Substitutions in a minibinder against a Sphingobacteriaceae viral A-type inclusion protein

The binder covers a mostly helical surface of the viral A-type inclusion protein from Sphingobacteriaceae, where methionines lie among charged side chains, with a loop at one edge. The binder has 68 residues and meets this surface with two helices.

Target sequence: MKKLIIIQLGLTLLFFAACKTEPDANAVKKEVLNIHDKLMMDGEKVVKNRIKLDSILKSGKIKSAEDSLKMANLINQLNKADERMMDWMHFFKDDFKGKNEQENMAYYKLQMIKVRAIEDQYIQVTKVSDSVLKNYNIKSVETTEMKNHKH

Starting binder: QDEETRERFRSLMEKYLKNILKKLDDLLDEDDDDDDDDEDVKIKKKIVIALALRAFRYFSYFFEFLRQ

The predicted pose of the binder on its target:
């Protein structure tokens, strides 16, 4: 009885190991690089929104100290998102030398977590900054009705 | 595999540089038509400069990656 139970537990563990079809490390790596490439290009909007918001903050047109602080915090969030992307690129390594397949898989799974977090951060800061910029564009249109002369 | 990743990064860098150069060309055409005091032109110049600096940082990390 105990020997049969041990044999069944051993076979069950082997079945879990053998039945688990893991994507190879190269497939995980390719998806990490796909997200990276997208974020590299999407970072242009992060930079653009940061500079537009910084221009608004420095213009002196924000009358509320609370709104000025919220703007400064949003500008900082945009900068931190881009710095996080640059830090990832700085420390990313594509080095299979001296690593087995299991170590490579663990590395690229960790990189997947990191790039997904950066992607979520880009989406969040871009969405908020787009909304804020839209509000200031609406206010600008309302105050420029007297400037309808063409040159 | 290493060669594929290196070529992928090289291709991405070329695409990014072409995009920056296009933005610079568009800026130069707009600058020829308008006064230099236009606030929109000043902001666009800051954006293009910031994107160029971002590309330079990315290139330095890319060269570090190639040496590994």
């Amino acid at each position: 009885m105990k020997k049969l139970i041990i044999i069944q537990l051993g076979l069950t563990l082997l079945f879990f190991a053998a039945c688990k079809t893991e994507p190879d490390a190269n497939a995980v790596k390719k998806e990490v690089l796909n997200i990276h490439d997208k974020l590299m290009m999407d970072g242009e909007k992060v930079v653009k929104n940061r500079i537009k918001l910084d221009s608004i903050l420095k213009s002196g047109k924000i009358k509320s100290a609370e709104d000025s602080l919220k703007m400064a915090n949003l500008i900082n969030q945009l900068n931190k998102a881009d710095e996080r992307m640059m830090d990832w690129m700085h420390f990313f390594k594509d080095d299979f030398k001296g690593k087995n397949e299991q170590e490579n898989m663990a590395y690229y799974k960790l990189q997947m977590i990191k790039v997904r977090a950066i992607e979520d951060q880009y989406i969040q800061v871009t969405k908020v900054s787009d909304s804020v910029l839209k509000n200031y564009n609406i206010k600008s249109v309302e105050t420029t009705e007297m400037k309808n002369h063409k040159h | 595999q290493d060669e594929e990743t290196r070529e992928r990064f090289r291709s991405l860098m070329e695409k990014y540089l072409k995009n920056i150069l296009k933005k610079l060309d568009d800026l130069l055409d707009e600058d020829d038509d308008d006064d230099d005091d236009d606030e929109d032109v000043k902001i666009k110049k800051k954006i293009v400069i910031a994107l160029a600096l971002r590309a330079f940082r990315y290139f330095s990390y890319f060269f570090e990656f190639l040496r590994q």

All structures and outcomes here are computed by comparing modelled complexes, and none is measured. Each candidate is made from the best design so far, called the parent sequence, and compared with it. Substituted residues always belong to the binder, and the residues they contact belong to the target.

1. Phe65, on the binder's second helix, rests against target loop residues Phe92 and Asp94. What does Phe65Tyr do? Prediction: The candidate ranks higher and becomes the parent sequence. Tyrosine keeps that packing and hydrogen-bonds to Asp94, so its hydroxyl probably adds a polar anchor at little cost.

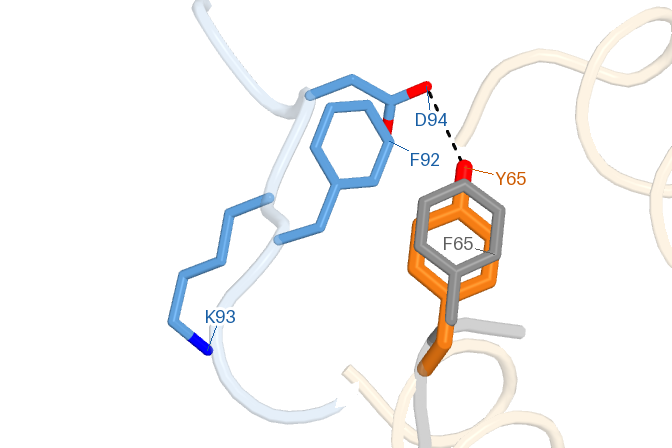
Phe65Tyr beside target Phe92, Lys93 and Asp94, with the old side chain gray, the new one orange and target residues blue. In every panel, a dashed line is a polar contact in that particular model; the description keeps to bonds found in a majority of the models.

2. On the first helix, Phe9 packs against target Leu33, His36, Met89 and Phe92. How does Phe9Leu fare? Prediction: It is a poorer predicted binder. Leucine only grazes His36 and seems too small to span this largely hydrophobic pocket.

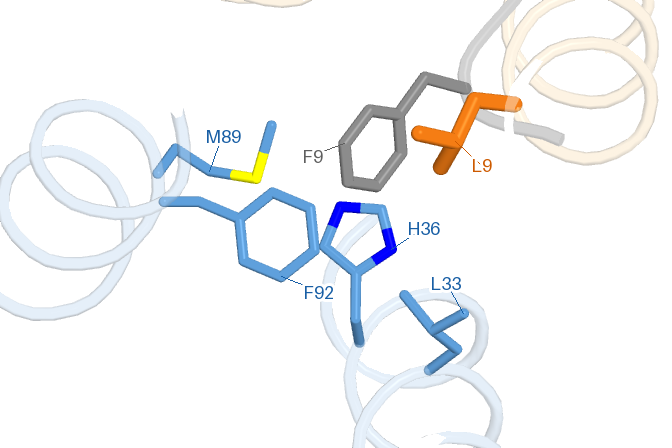
Phe9Leu with target Leu33, His36, Met89 and Phe92.

3. Tyr61 lies on target Met86, Met89 and His90. What follows from Tyr61His? Prediction: The rank hardly moves, so tyrosine stays. Histidine keeps the packing and hydrogen-bonds to His90 and the Met86 backbone, but binder Glu64 loses its bond to His90, perhaps cancelling the gain.

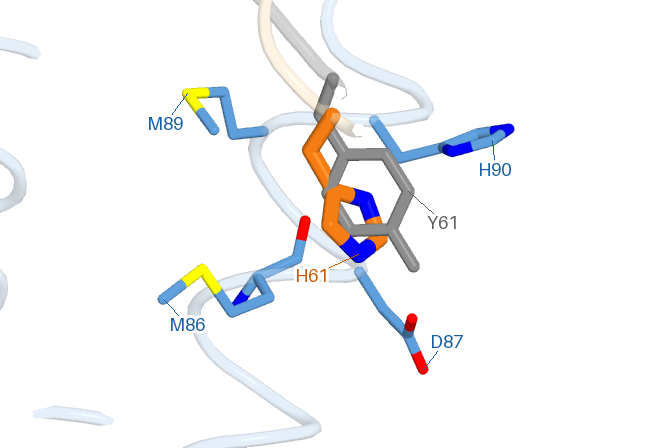
Tyr61His with target Met86, Asp87, Met89 and His90.

4. Arg57 forms a salt bridge with target Glu83 and leans on Met86. What is the effect of Arg57Ser? Prediction: Computed affinity falls sharply. Serine loses the bridge and scarcely reaches Met86, suggesting that length, positive charge or both matter beside this acidic patch.

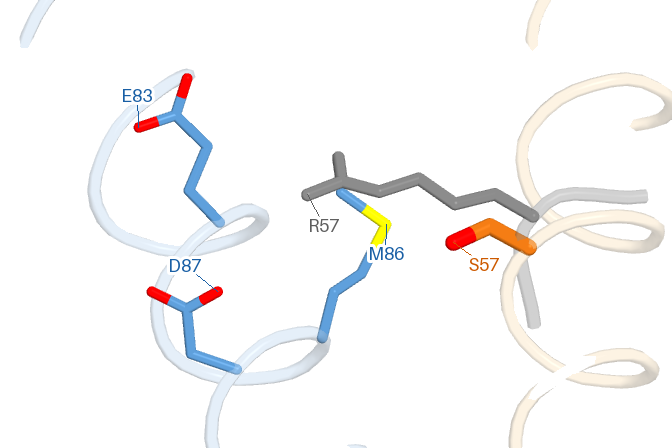
Arg57Ser with target Glu83, Met86 and Asp87.

5. Lys46 touches target Ile51. Arg54 packs against Met40, Gly43, Asp82 and Met86, bonds to the Met40 backbone and pairs with the charge of Asp82. How does Lys46Gln/Arg54Ile compare? Prediction: It ranks far lower. Gln46 still touches Ile51, whereas Ile54 trades arginine's whole network for contact with Val47. That loss is the likelier cause, though neither substitution is tested alone.

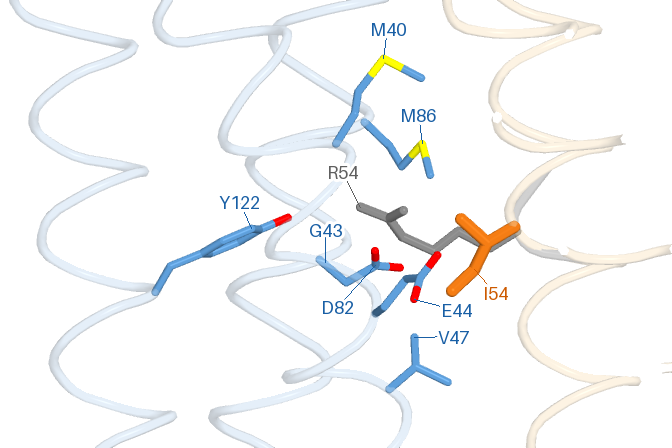
Arg54Ile with target Met40, Gly43, Val47, Asp82 and Met86.

6. Leu51 sits against target Glu44 and Val47, and Glu64 hydrogen-bonds to His90. What happens with Leu51Lys/Glu64Pro? Prediction: The candidate is a much poorer predicted binder. Lys51 keeps only the Glu44 contact, and Pro64 has no lasting partner. Lost hydrophobic packing and a helix strained by proline could both contribute.

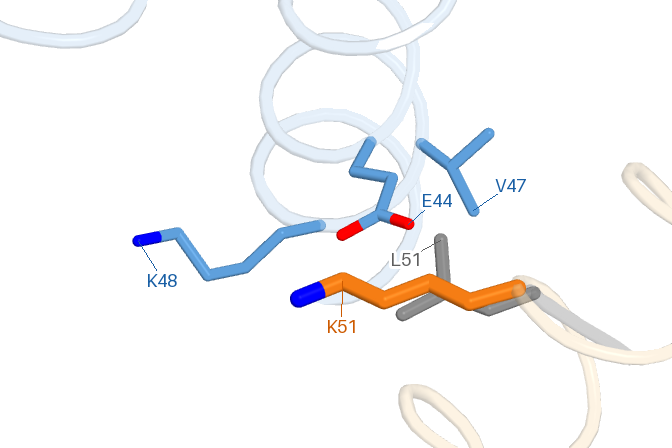
Leu51Lys with target Glu44, Val47 and Lys48.

7. Lys15 rests on target Met41. Where does Lys15Phe rank? Prediction: It is about level with the parent sequence and is not kept. The ring only brushes Met41, so the extra hydrophobic surface apparently finds little to cover.

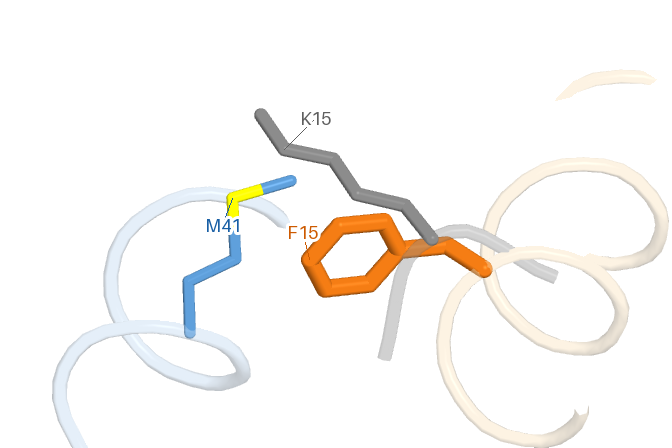
Lys15Phe with target Met41.

8. Lys23 makes a salt bridge with target Glu44, while Arg54 engages Asp82 and the Met40 backbone. What comes of Lys23Arg/Arg54Trp? Prediction: There is a large fall in predicted affinity. Arg23 keeps its bridge but lies near the like charge of target Lys48. Trp54 preserves the packing and hydrogen-bonds to Asp82, yet lacks the salt bridge and backbone bond. Bulk may be no replacement for charge here, although repulsion at position 23 could share the blame.

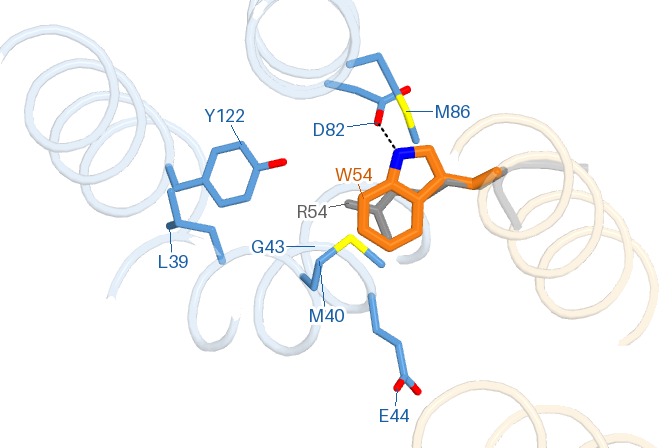
Arg54Trp with target Met40, Gly43, Asp82 and Met86.

9. Glu64 bonds to target His90, and Tyr65 packs on Phe92 and Asp94, bonding to the latter. How does Glu64His/Tyr65Arg do? Prediction: It ranks lower. His64 makes no stable contact, and Arg65 touches Phe92 without pairing with Asp94. The hydrogen bonds lost at both positions plausibly account for the drop.

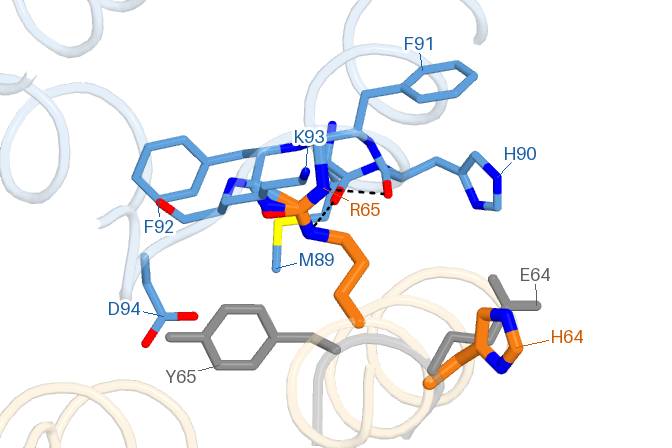
Glu64His/Tyr65Arg with target His90, Phe92 and Asp94.

10. Phe9 occupies the pocket lined by target Leu33, His36, Met89 and Phe92. What does Phe9Tyr change? Prediction: Modelled affinity falls steeply. Tyr9 retains only His36, and binder Tyr65 loses contact with Phe92. The pocket probably has no room or partner for a hydroxyl, unlike the loop site where the same substitution helps.

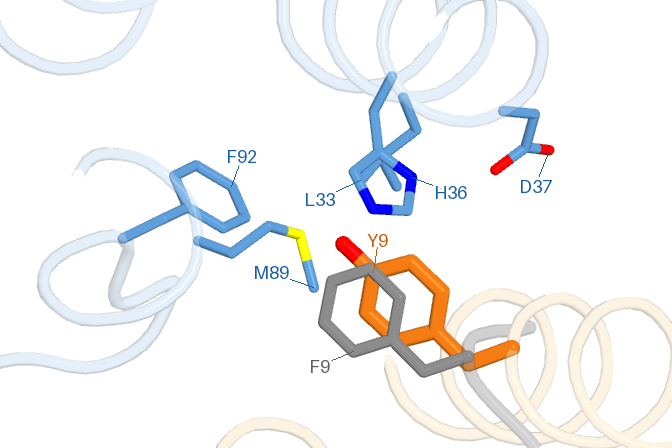
Phe9Tyr with target Leu33, His36, Met89 and Phe92.

11. Thr5 hydrogen-bonds to target Lys29, and Tyr65 lies against Phe92 and Asp94. What is the result of Thr5Trp/Tyr65Lys? Prediction: This is a poorer predicted binder. Trp5 covers Leu33, His36 and Asp94, while binder Phe9 loses Leu33 and His36, as though crowded out. Lys65 bonds to the backbone of Met89 and Phe92 but gives up the ring's packing. Either substitution could be responsible.

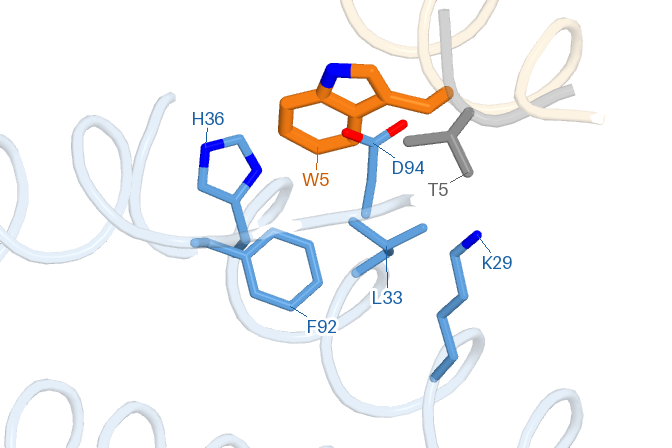
Thr5Trp with target Lys29, Leu33, His36, Phe92 and Asp94.

12. Leu12 packs against target Asp37, Met40 and Met41. How does Leu12Asn compare? Prediction: The candidate ranks lower. Asparagine gains a hydrogen bond to Asp37 but abandons the packing, and the bond apparently cannot make up for leaving the methionines.

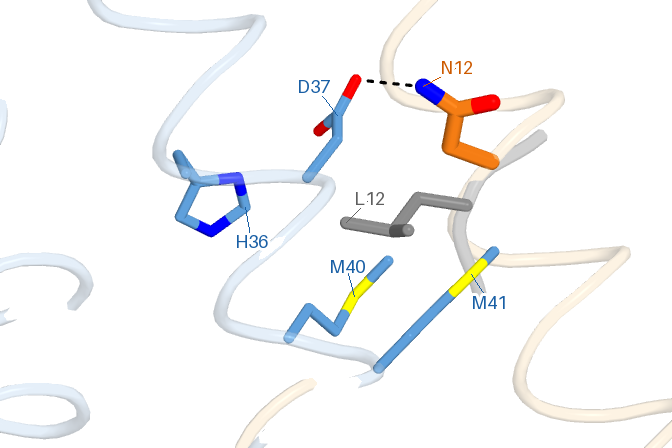
Leu12Asn with target His36, Asp37, Met40 and Met41.

13. Arg8 packs on and bonds to target Leu33 and Asn34, and forms a salt bridge with Asp37. A turn away, Leu12 covers Asp37, Met40 and Met41. What does Arg8Lys/Leu12Thr do? Prediction: Computed affinity rises, and this becomes the parent sequence. Lys8 packs on Leu33, Asn34 and Asp37 and keeps the Asn34 bond, while binder Lys15 takes over the bridge to Asp37. Thr12 hydrogen-bonds to Asp37 and, unlike asparagine, still packs on it and Met40. Threonine's hydroxyl and methyl may suit this mixed surface, but the gain belongs to the pair.

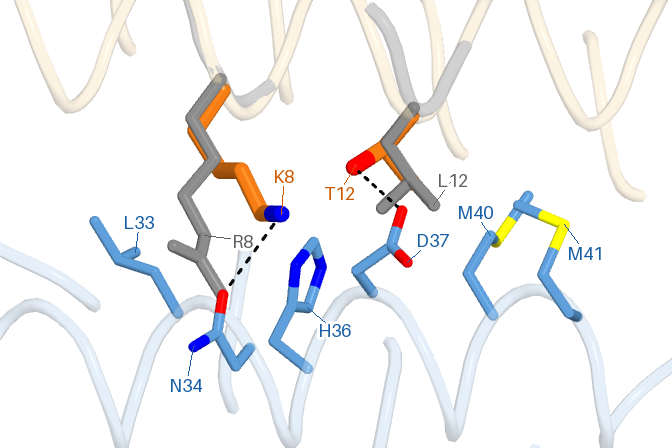
Arg8Lys/Leu12Thr with target Leu33, Asn34, Asp37 and Met40, the old binder overlaid on the new pose.

14. Phe9 contacts target Leu33, His36, Met89 and Phe92, and Ile43 touches Ser55. How does Phe9Trp/Ile43Val fare? Prediction: It ranks below the parent sequence. Trp9 keeps its partners except His36, which also loses a hydrogen bond from binder Tyr58. Val43 only skims Ile51, Lys52 and Ser55. An oversized ring, a shortened side chain or both may loosen the fit.

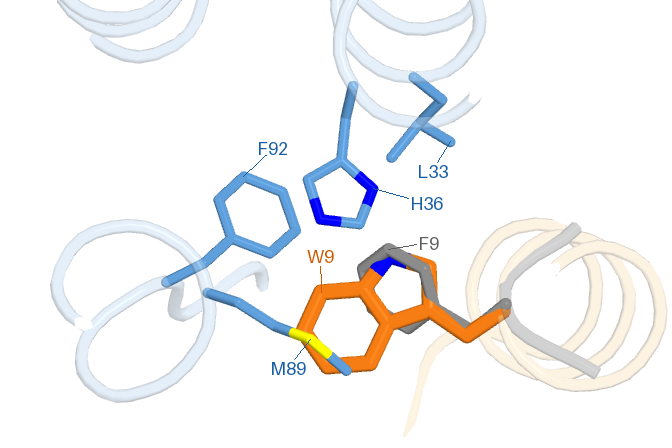
Phe9Trp with target Leu33, His36, Met89 and Phe92.

15. Arg54 ties target Asp82 to the Met40 backbone, and Tyr58 bonds to His36 while packing on it, Met40, Met86 and Met89. What follows from Arg54Gln/Tyr58Phe? Prediction: The candidate is a far poorer predicted binder. Its pose shifts, and Gln54 is left with a hydrogen bond to Asp82 and contact with Met86. Phe58 keeps the methionines but loses His36. Both losses may count, and again position 54 lacks its charge.

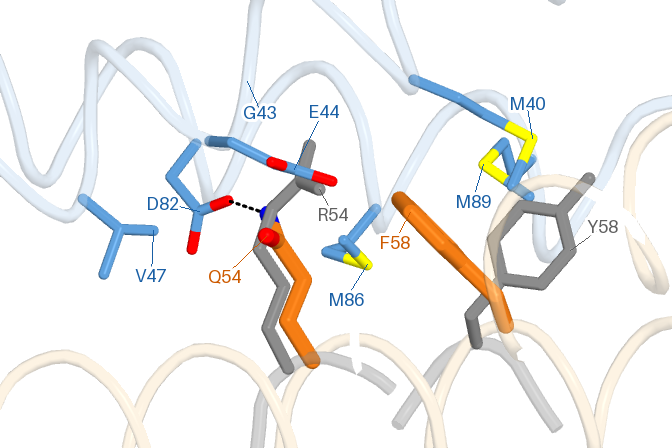
Arg54Gln/Tyr58Phe with target Met40, Gly43, Asp82, Met86 and Met89.

16. Phe62 makes only glancing contact with target Met89. What is the effect of Phe62Asn? Prediction: Modelled affinity falls a long way. Asn62 brushes Met89 and Lys93, and some polar contacts elsewhere disappear. Its own contacts do not explain so large a drop; the ring may support the binder's fold.

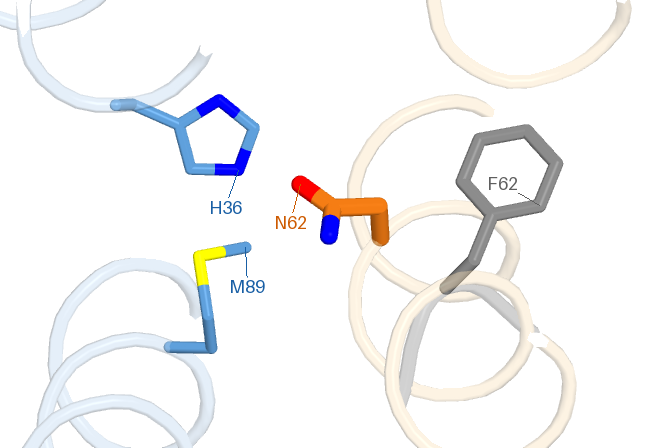
Phe62Asn with target His36 and Met89.

17. Glu64 hydrogen-bonds to target His90. Where does Glu64Gln rank? Prediction: There is no real change, and glutamate stays. Glutamine makes the same bond, so the negative charge seems dispensable.

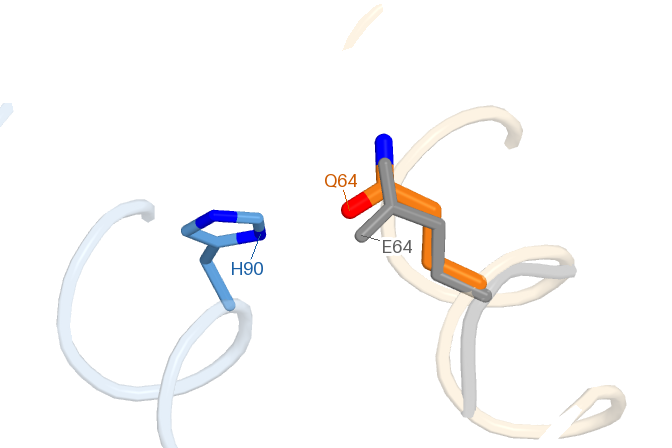
Glu64Gln with target His90.

18. Ile47 packs on target Lys48 and Ile51, and Tyr65 engages Phe92 and Asp94. What happens with Ile47Val/Tyr65Leu? Prediction: It ranks lower. Val47 keeps both partners, but Leu65 loses Asp94 and hardly meets Phe92. The missing tyrosine is the more likely cause, though it is not isolated.

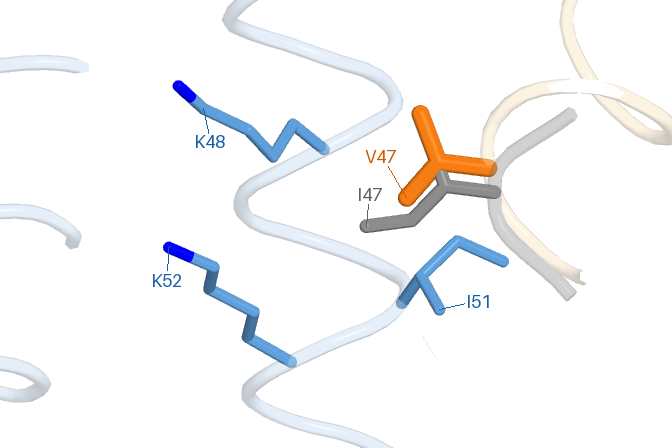
Ile47Val with target Lys48, Ile51 and Lys52.

19. In the current parent sequence, Arg57 packs on target Met86 without a steady bridge to Glu83. How does Arg57Lys compare? Prediction: The two rank about equally, and arginine stays. Lysine also reaches Met86. Taken with the serine result, this suggests that a long, basic side chain is enough.

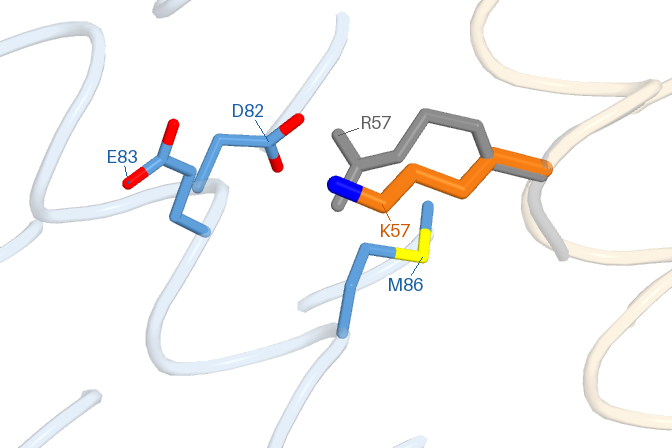
Arg57Lys with target Asp82, Glu83 and Met86.

The best design is candidate 13, carrying Arg8Lys/Leu12Thr/Phe65Tyr. It ranks far higher than the starting binder, and its interface is modelled with confidence.

Final binder: QDEETREKFRSTMEKYLKNILKKLDDLLDEDDDDDDDDEDVKIKKKIVIALALRAFRYFSYFFEYLRQ

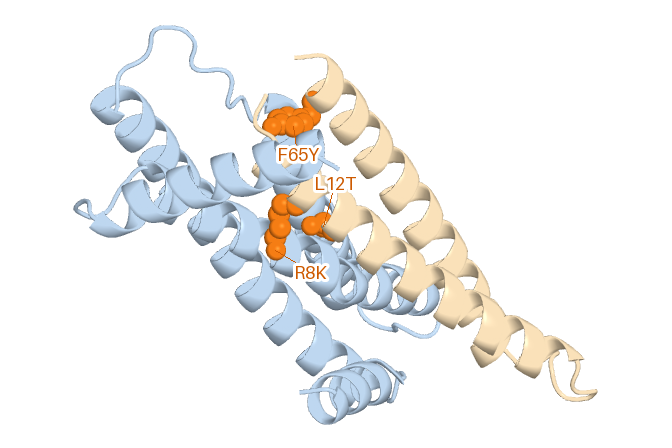
The whole final complex, with the target pale blue, the binder pale orange and side chains that differ from the start as orange spheres.

The predictions favor a binder that covers the target's methionines and pairs with the acidic residues around them. At binder position 9 they favor phenylalanine, against target Leu33, His36, Met89 and Phe92. At 54 they favor arginine, reaching target Asp82 and the Met40 backbone: every candidate replacing it ranks far lower, though each carries another substitution. Position 57 calls for a long, basic side chain over target Met86, and 65 for tyrosine against target Phe92 and Asp94.

On the first helix, binder Lys8 and Thr12 together suit the surface around target Asp37. On the second, the predictions support keeping Phe62 and, less directly, Leu51 and Tyr58. There is some freedom at binder positions 15 (lysine or phenylalanine), 61 (tyrosine or histidine) and 64 (glutamate or glutamine).

The predictions discourage resizing the side chain at position 9 or giving it a hydroxyl, shortening 57 to serine, and trading packing for a hydrogen bond at 12. Proline at 64 and tryptophan at 5 are also suspect, though each is seen only as part of a pair.